# Interface edits in an antibody Fv designed against a phosphopantetheine-binding protein

The target was a phosphopantetheine-binding protein from Actinomycetes.

Target sequence: MHEEVRAVLRTVPKLAGVVDTLPVDADLWAAGMDSLTSVHVMVRLEDHFDLQFSEDALTRDTFGSIQAIAAAVSAVVASREGVTR

Starting Fv, numbered sequentially along each chain: VH: QVQLKESGPGLVAPSQSLSITCTVSGFSLTTHTINWVRQPPGKGLEWLGMIDFEGETDYNSALKSRLSISKDNSKSQVFLKMNSLHTDDTARYYCARLTNSFAFYWGQGTTLTVSS VL: DIQMTQSPASLSASVGETVTITCRASGNIDKYLAWYQQKQGKSPQLLVYYASSRADGVPSRFSGSGSGTQYSLKINSLQPEDFGSYYCQHSLVYPLTFGGGTKLEIK

Predicted structure:
Amino acid sequence: MHEEVRAVLRTVPKLAGVVDTLPVDADLWAAGMDSLTSVHVMVRLEDHFDLQFSEDALTRDTFGSIQAIAAAVSAVVASREGVTR
Amino acid sequence: QVQLKESGPGLVAPSQSLSITCTVSGFSLTTHTINWVRQPPGKGLEWLGMIDFEGETDYNSALKSRLSISKDNSKSQVFLKMNSLHTDDTARYYCARLTNSFAFYWGQGTTLTVSS
Amino acid sequence: DIQMTQSPASLSASVGETVTITCRASGNIDKYLAWYQQKQGKSPQLLVYYASSRADGVPSRFSGSGSGTQYSLKINSLQPEDFGSYYCQHSLVYPLTFGGGTKLEIK
């Protein structure tokens, strides 16, 4: 999951120069994330994983790190699969 | 239900200052960015600036020296202030929420007339 | 800053015709482009986002297309309620600039 998220972040111009060397828990906002970039990231994640985030997912915490993003993606994927149980 | 409503003074003399309030409901200012746009009568849309969910701001460079955007998250209010008004500042002023779709959800707008 | 060049500035057409409005960005905006309709006296309303996705409730006669620096809004089978002004806007980086607008009038 983390490496798929890193691949998505690599496509975002403002983050592309740093994401390959960032630890998964590093602060993305310190590394160049901002509110507009987080919306770009959200849309690219939705396309890549074929999912939809809720409106309230657009927070600093959700996009705080590769690890935080991966957790948010996994939670949405799990809720779709949880319906089949 | 998402709503944005602008309120302002309507009529202001040149050289004075403008203060417009955007009151929002149906969403939180701690999770959404608010943008300001104006439209002079019969003319196009001009982006003025924004305040994001963290409180960081950015401004139209041509107007930056005269603009200030702030907010009060607990009151669900965003404030646009503009100093040293000219008659060219006559316009309809909008606040808008940036959505997950990279598009604006617009308020109704409020008209400012700058005239003696 | 990215500048948006919108054309035509005005357009007259008859009901039932098909019209196309274009926007050109001064740099690549990666489909981060929206189209708005503004009827006289009203605030802008979203028609299309991310270059080609229609907003909820927008009739299928509206379609957006494009990539890179060149984008279009097409209105098939023009209806009386479609007259008004149309604006494009990019959302790649601040400032989030608009095209100059297109005034669509019914003949």

All structures and binding effects described here were inferred by computation rather than measured.

## 1. Heavy-chain Thr31 and Asn100, light-chain Tyr32

The first mutant combined heavy-chain Thr31 to Ile and Asn100 to Gly with light-chain Tyr32 to Leu. It was predicted to bind less favorably than its parent, the starting design, which was retained. Thr31 had only grazed the target, whereas Asn100 had rested against target Met42, and Tyr32 had contacted target His40 and hydrogen-bonded to Arg44. The mutant could not be placed reliably, and no single edit could be blamed.

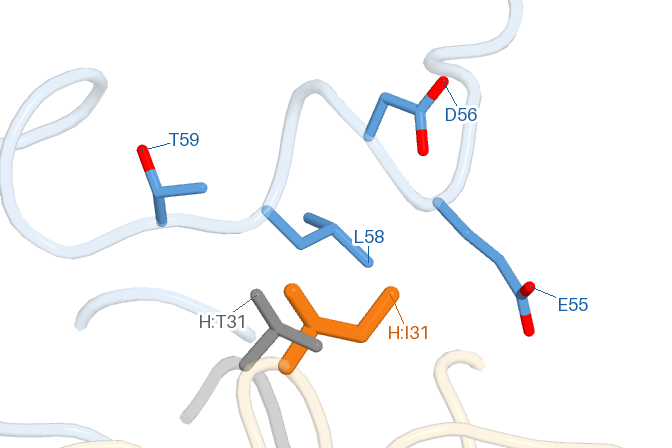
Heavy-chain Thr31 to Ile, with the old side chain gray, the new one orange, and target Glu55, Asp56, Leu58 and Thr59 blue. Here and below, any dashes link polar atoms that lie close in one sampled model; only those that persist from model to model count as bonds in the text.

## 2. Heavy-chain Glu54

Heavy-chain Glu54 to Asp left the modelled binder about as sticky as the parent and was not kept. The shorter CDR-H2 side chain preserved both the packing and the salt bridge with target Arg60, suggesting that either acid could reach it. Target Ser35 exchanged its hydrogen bond with heavy-chain Asp52 for one with light-chain Tyr94.

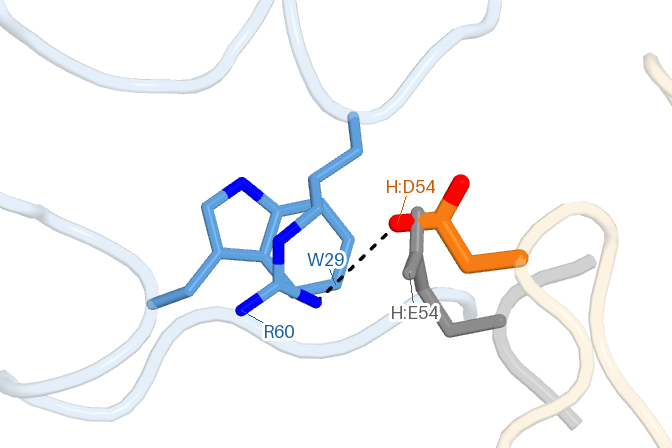
Heavy-chain Glu54 to Asp, beside target Trp29 and Arg60.

## 3. Heavy-chain Phe102

For heavy-chain Phe102 to Met, the predicted outcome was essentially no change in affinity, and the parent stayed. In CDR-H3, the ring had lain against target Val39, His40 and Val43. Methionine kept the first two and traded Val43 for Leu36, so a flexible nonpolar chain apparently served this largely hydrophobic helical face equally well.

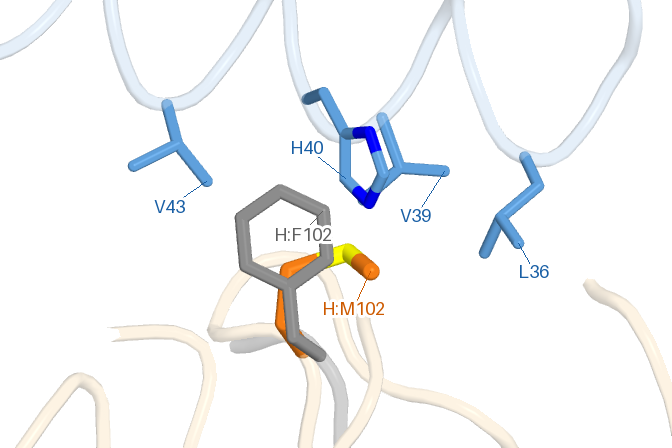
Heavy-chain Phe102 to Met, with target Leu36, Val39, His40 and Val43.

## 4. Heavy-chain Asn100, light-chain Asp30 and Ser91

Heavy-chain Asn100 to Ile was combined with light-chain Asp30 to Tyr and Ser91 to His. Per the model, binding moved neither up nor down appreciably, and none of the edits was adopted. Ile100 reached target Leu58 as well as Met42, while Tyr30 replaced a salt bridge to target Arg44 with packing against Pro13. His91 preserved a backbone hydrogen bond with target His40. Gains and losses may have cancelled.

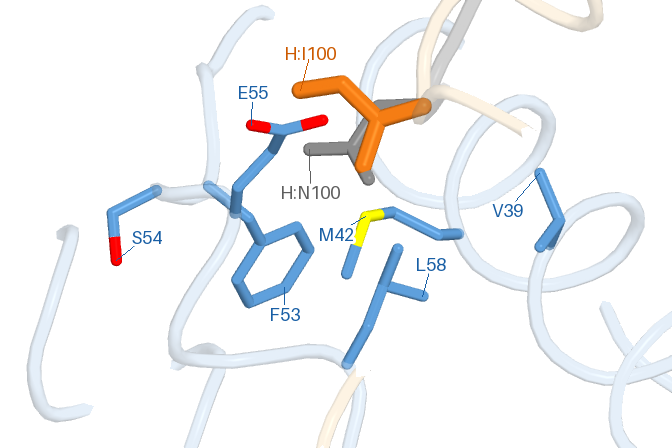
Heavy-chain Asn100 to Ile, near target Val39, Met42, Glu55 and Leu58.

## 5. Heavy-chain Asp52

Predicted affinity after heavy-chain Asp52 to Asn stood far below that of the parent, and the edit was discarded. The CDR-H2 aspartate had sat against target Ser35 and hydrogen-bonded to it. Asparagine is similar in size but neutral, and a weaker hydrogen-bond acceptor, so the carboxylate probably mattered. Without a dependable mutant structure, the mechanism remained uncertain.

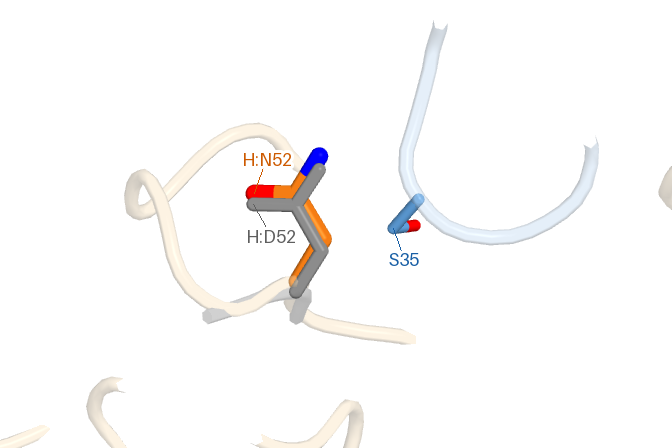
Heavy-chain Asp52 to Asn beside target Ser35, with the mutant laid onto the parent's pose.

## 6. Heavy-chain Asn100 and Phe102, light-chain Tyr94

This mutant carried heavy-chain Asn100 to Ser and Phe102 to Leu, plus light-chain Tyr94 to Glu. In simulations, it was predicted to bind about as favorably as the parent, which remained in place. Ser100 kept target Met42 and added hydrogen bonds to Glu55, Leu102 retained the ring's partners, and light-chain Tyr50 met target Val43. Perhaps offsetting these gains, Glu94 nearly lost target Leu36, and heavy-chain Glu54 stopped packing against target Arg60.

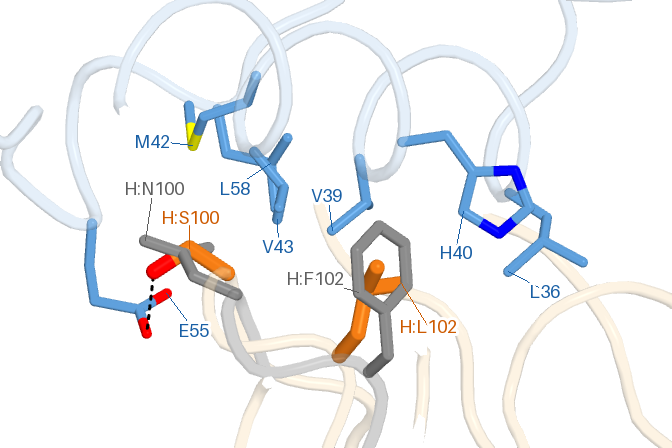
Heavy-chain Asn100 to Ser and Phe102 to Leu, with target Val39, His40, Met42, Val43 and Glu55.

## 7. Heavy-chain Phe102

Heavy-chain Phe102 to Tyr was predicted to render the binder far less sticky and was rejected. No trustworthy pose emerged. Since methionine and leucine had been tolerated against target Val39 and His40, the likely difficulty was the added hydroxyl, which lengthens the side chain and is costly to bury without a partner.

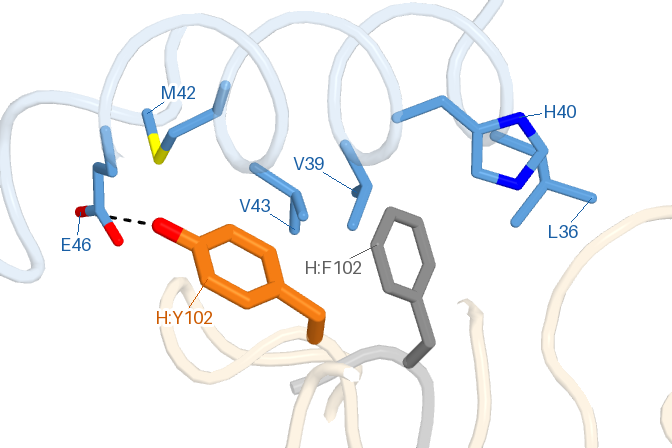
Heavy-chain Phe102 to Tyr, among target Val39, His40, Met42, Val43 and Glu46.

## 8. Heavy-chain Phe53, light-chain Ser91 and Tyr94

Heavy-chain Phe53 to Leu accompanied light-chain Ser91 to Leu and Tyr94 to Lys. The predicted outcome was a large loss of affinity, and all three were dropped. The heavy-chain Phe53 ring had spanned target Trp29, Ser35, Thr59 and Arg60, while Ser91 had bonded with target His40 and Tyr94 had covered target Leu36. Removing two aromatic rings may have cost packing, but the mutant's position was unresolved and the effects could not be separated.

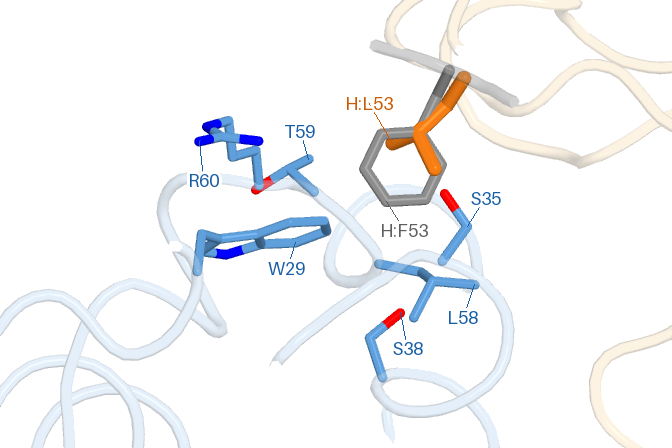
Heavy-chain Phe53 to Leu, with target Trp29, Ser35, Thr59 and Arg60.

## 9. Light-chain Leu92

Per the model, binding after light-chain Leu92 to Lys moved sharply downward, so the parent was kept. This CDR-L3 leucine had merely brushed target Leu36 and His40, too little to explain the loss. A positive charge may have been unwelcome there, although the mutant gave no reliable structure to check.

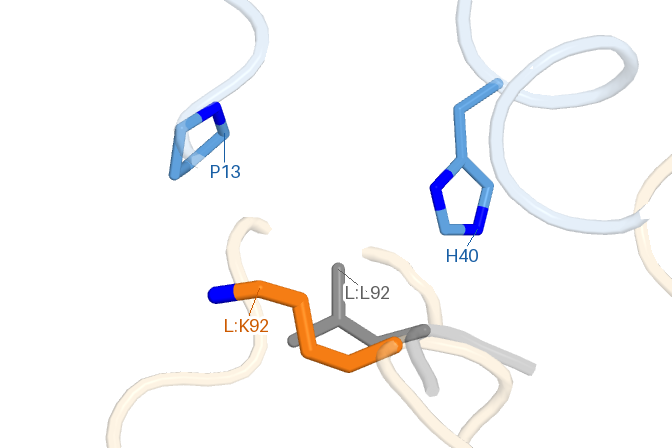
Light-chain Leu92 to Lys, near target Pro13 and His40.

## 10. Light-chain Leu92

Computed affinity after light-chain Leu92 to Ile stood roughly level with the parent's, and leucine remained. Isoleucine made the same glancing contacts with target Leu36 and His40. Set beside the lysine mutant, this suggested that nonpolar character mattered more than exact branching.

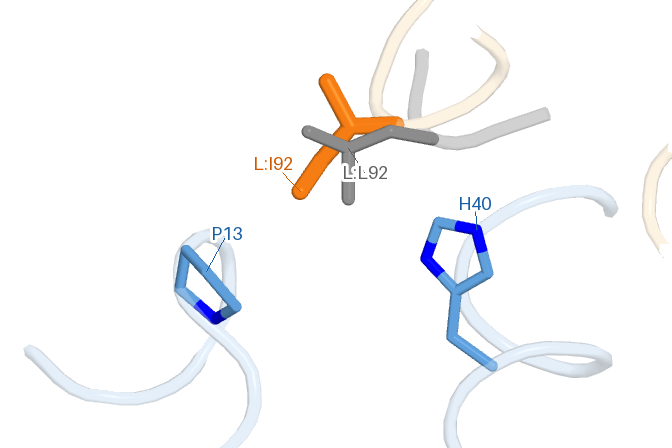
Light-chain Leu92 to Ile, near target Pro13 and His40.

## 11. Heavy-chain Glu54, light-chain Tyr32 and Ser91

Heavy-chain Glu54 to Gln was joined by light-chain Tyr32 to Ser and Ser91 to Pro. In simulations, the mutant was predicted to bind less favorably than the parent, and it was set aside. Glutamine lacks the charge that had paired with target Arg60, serine lacks the ring that had met target His40, and proline could have distorted the CDR-L3 backbone. With no credible pose, the cause stayed open.

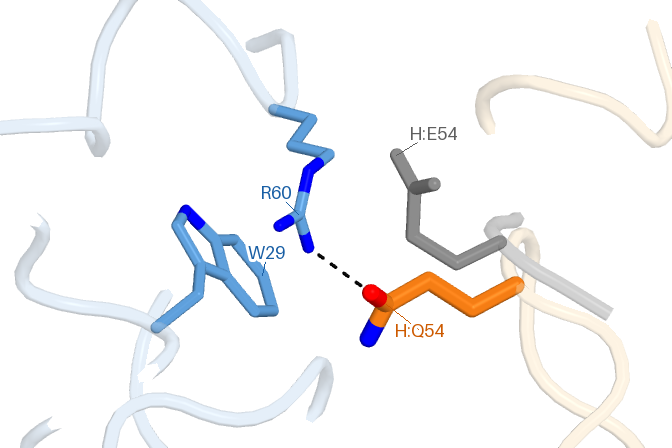
Heavy-chain Glu54 to Gln, beside target Trp29 and Arg60.

## 12. Light-chain Tyr32

On its own, light-chain Tyr32 to Ser rendered the modelled binder stickier, and this mutant became the parent. The small CDR-L1 serine lost the hydrogen bond to target Arg44 and scarcely reached His40, so the contacts did not explain the gain. The result did suggest that the preceding mutant's loss involved heavy-chain Gln54, light-chain Pro91 or both.

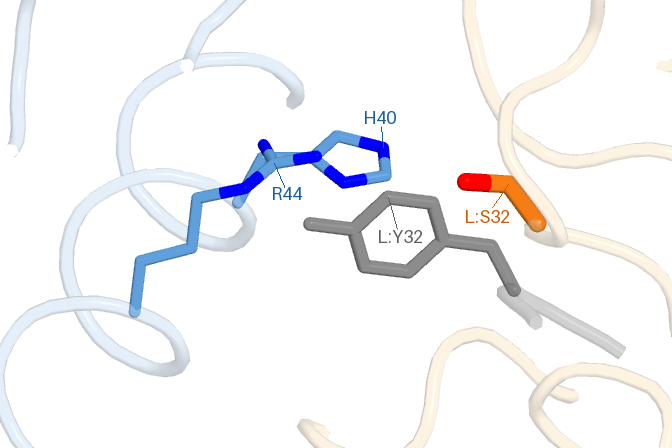
Light-chain Tyr32 to Ser, with target His40 and Arg44.

## 13. Heavy-chain Thr31 and Glu54, light-chain Tyr94

Heavy-chain Thr31 to Arg and Glu54 to Met were introduced with light-chain Tyr94 to Ser. The predicted outcome was a large gain of affinity, and all three passed into the new parent.

In CDR-H1, Thr31 had only skimmed target Glu55, Asp56 and Leu58. The long, positively charged arginine formed a salt bridge with target Glu46, lay against Gln52 and hydrogen-bonded to the backbone of target Phe53. Heavy-chain Glu54, which in the outgoing parent had simply leaned on target Arg60, gave way to a methionine nestled against target Trp29, Thr59 and Phe63, a largely aromatic site suited to its nonpolar chain. Ser94 relinquished most contact with target Leu36.

The binder also shifted. Heavy-chain Thr30 met target Glu55, heavy-chain Met50 met target Ser35 and Leu36, and heavy-chain Phe53 left target Trp29, Ser35 and Thr59. The new charge pair and packing plausibly contributed, but the gain belonged to the combination.

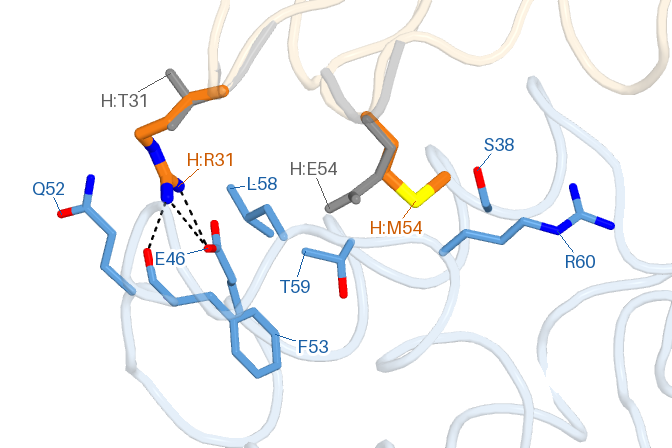
Heavy-chain Glu54 to Met and Thr31 to Arg, with target Glu46, Gln52, Phe53, Thr59 and Arg60, and the old binder laid onto the new pose.

## 14. Heavy-chain Arg31

Per the model, binding after heavy-chain Arg31 to Glu moved steeply downward, and arginine was retained. Glutamate lost all three of arginine's partners and lay against target Asp56 instead. The pose shifted, restoring some heavy-chain Phe53 contacts but removing those gained by heavy-chain Thr30 and Met50. This supported a role for the salt bridge to target Glu46, although charge reversal may also have added repulsion.

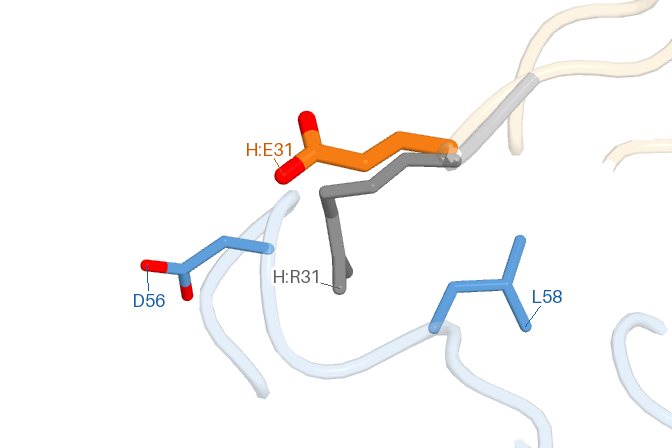
Heavy-chain Arg31 to Glu, with target Asp56 and Leu58, and the old binder laid onto the new pose.

## 15. Heavy-chain Leu98

Predicted affinity after heavy-chain Leu98 to Ile stood about level with that of the parent, which was kept. Leucine had lightly touched target Leu36 and Val39, whereas isoleucine grazed only Leu36, and heavy-chain Thr33 picked up Val39. The conservative exchange apparently mattered little at so marginal a contact.

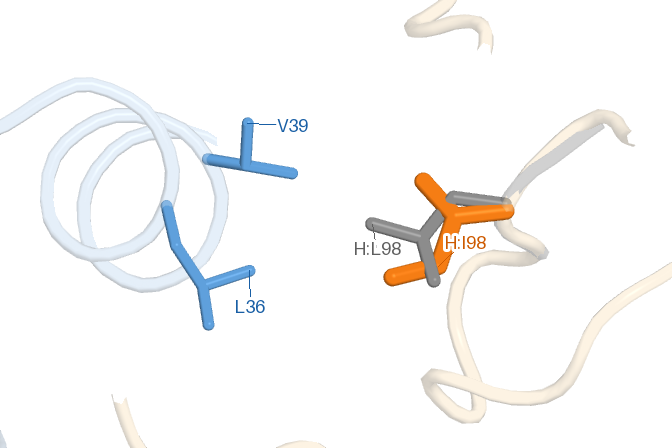
Heavy-chain Leu98 to Ile, near target Leu36 and Val39.

## The resulting design and the target's preferences

The best design was mutant 13, carrying heavy-chain Thr31 to Arg and Glu54 to Met with light-chain Tyr32 to Ser and Tyr94 to Ser. It was predicted to bind far better than the starting Fv, with a confidently modelled interface.

Final sequence: VH: QVQLKESGPGLVAPSQSLSITCTVSGFSLTRHTINWVRQPPGKGLEWLGMIDFMGETDYNSALKSRLSISKDNSKSQVFLKMNSLHTDDTARYYCARLTNSFAFYWGQGTTLTVSS VL: DIQMTQSPASLSASVGETVTITCRASGNIDKSLAWYQQKQGKSPQLLVYYASSRADGVPSRFSGSGSGTQYSLKINSLQPEDFGSYYCQHSLVSPLTFGGGTKLEIK

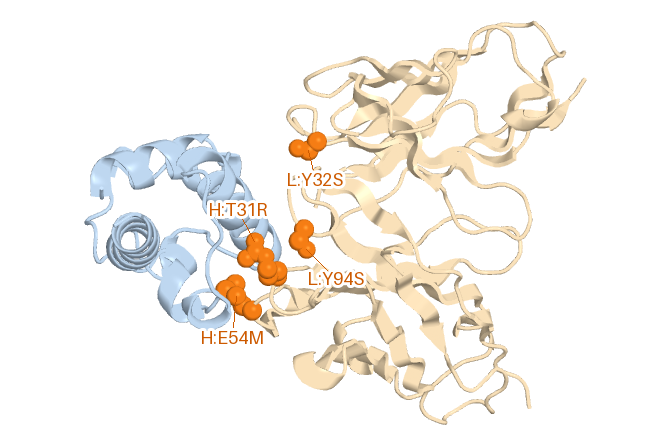
The final complex, with the target pale blue, the binder pale orange and side chains that differ from the start as orange spheres.

The predictions favored an interface carried mainly by the heavy chain. Its polar anchors were a long positive side chain at position 31, facing target Glu46, and aspartate at 52, facing target Ser35, supported by a salt bridge from heavy-chain Glu56 to target Arg60. Nonpolar packing came from heavy-chain Met54 against target Trp29 and Phe63, heavy-chain Phe53 against target Val39, Met42, Leu58 and Phe63, and heavy-chain Phe102 along the target helix from Leu36 to Val43, where methionine or leucine had also sufficed in the starting background.

On the light chain, the predictions favored a small serine at 32 and a nonpolar residue at 92, finally against target Pro13, while Ser91 maintained its backbone hydrogen bond with target His40. They argued against an acid at heavy-chain 31, an amide at heavy-chain 52, tyrosine at heavy-chain 102 and lysine at light-chain 92.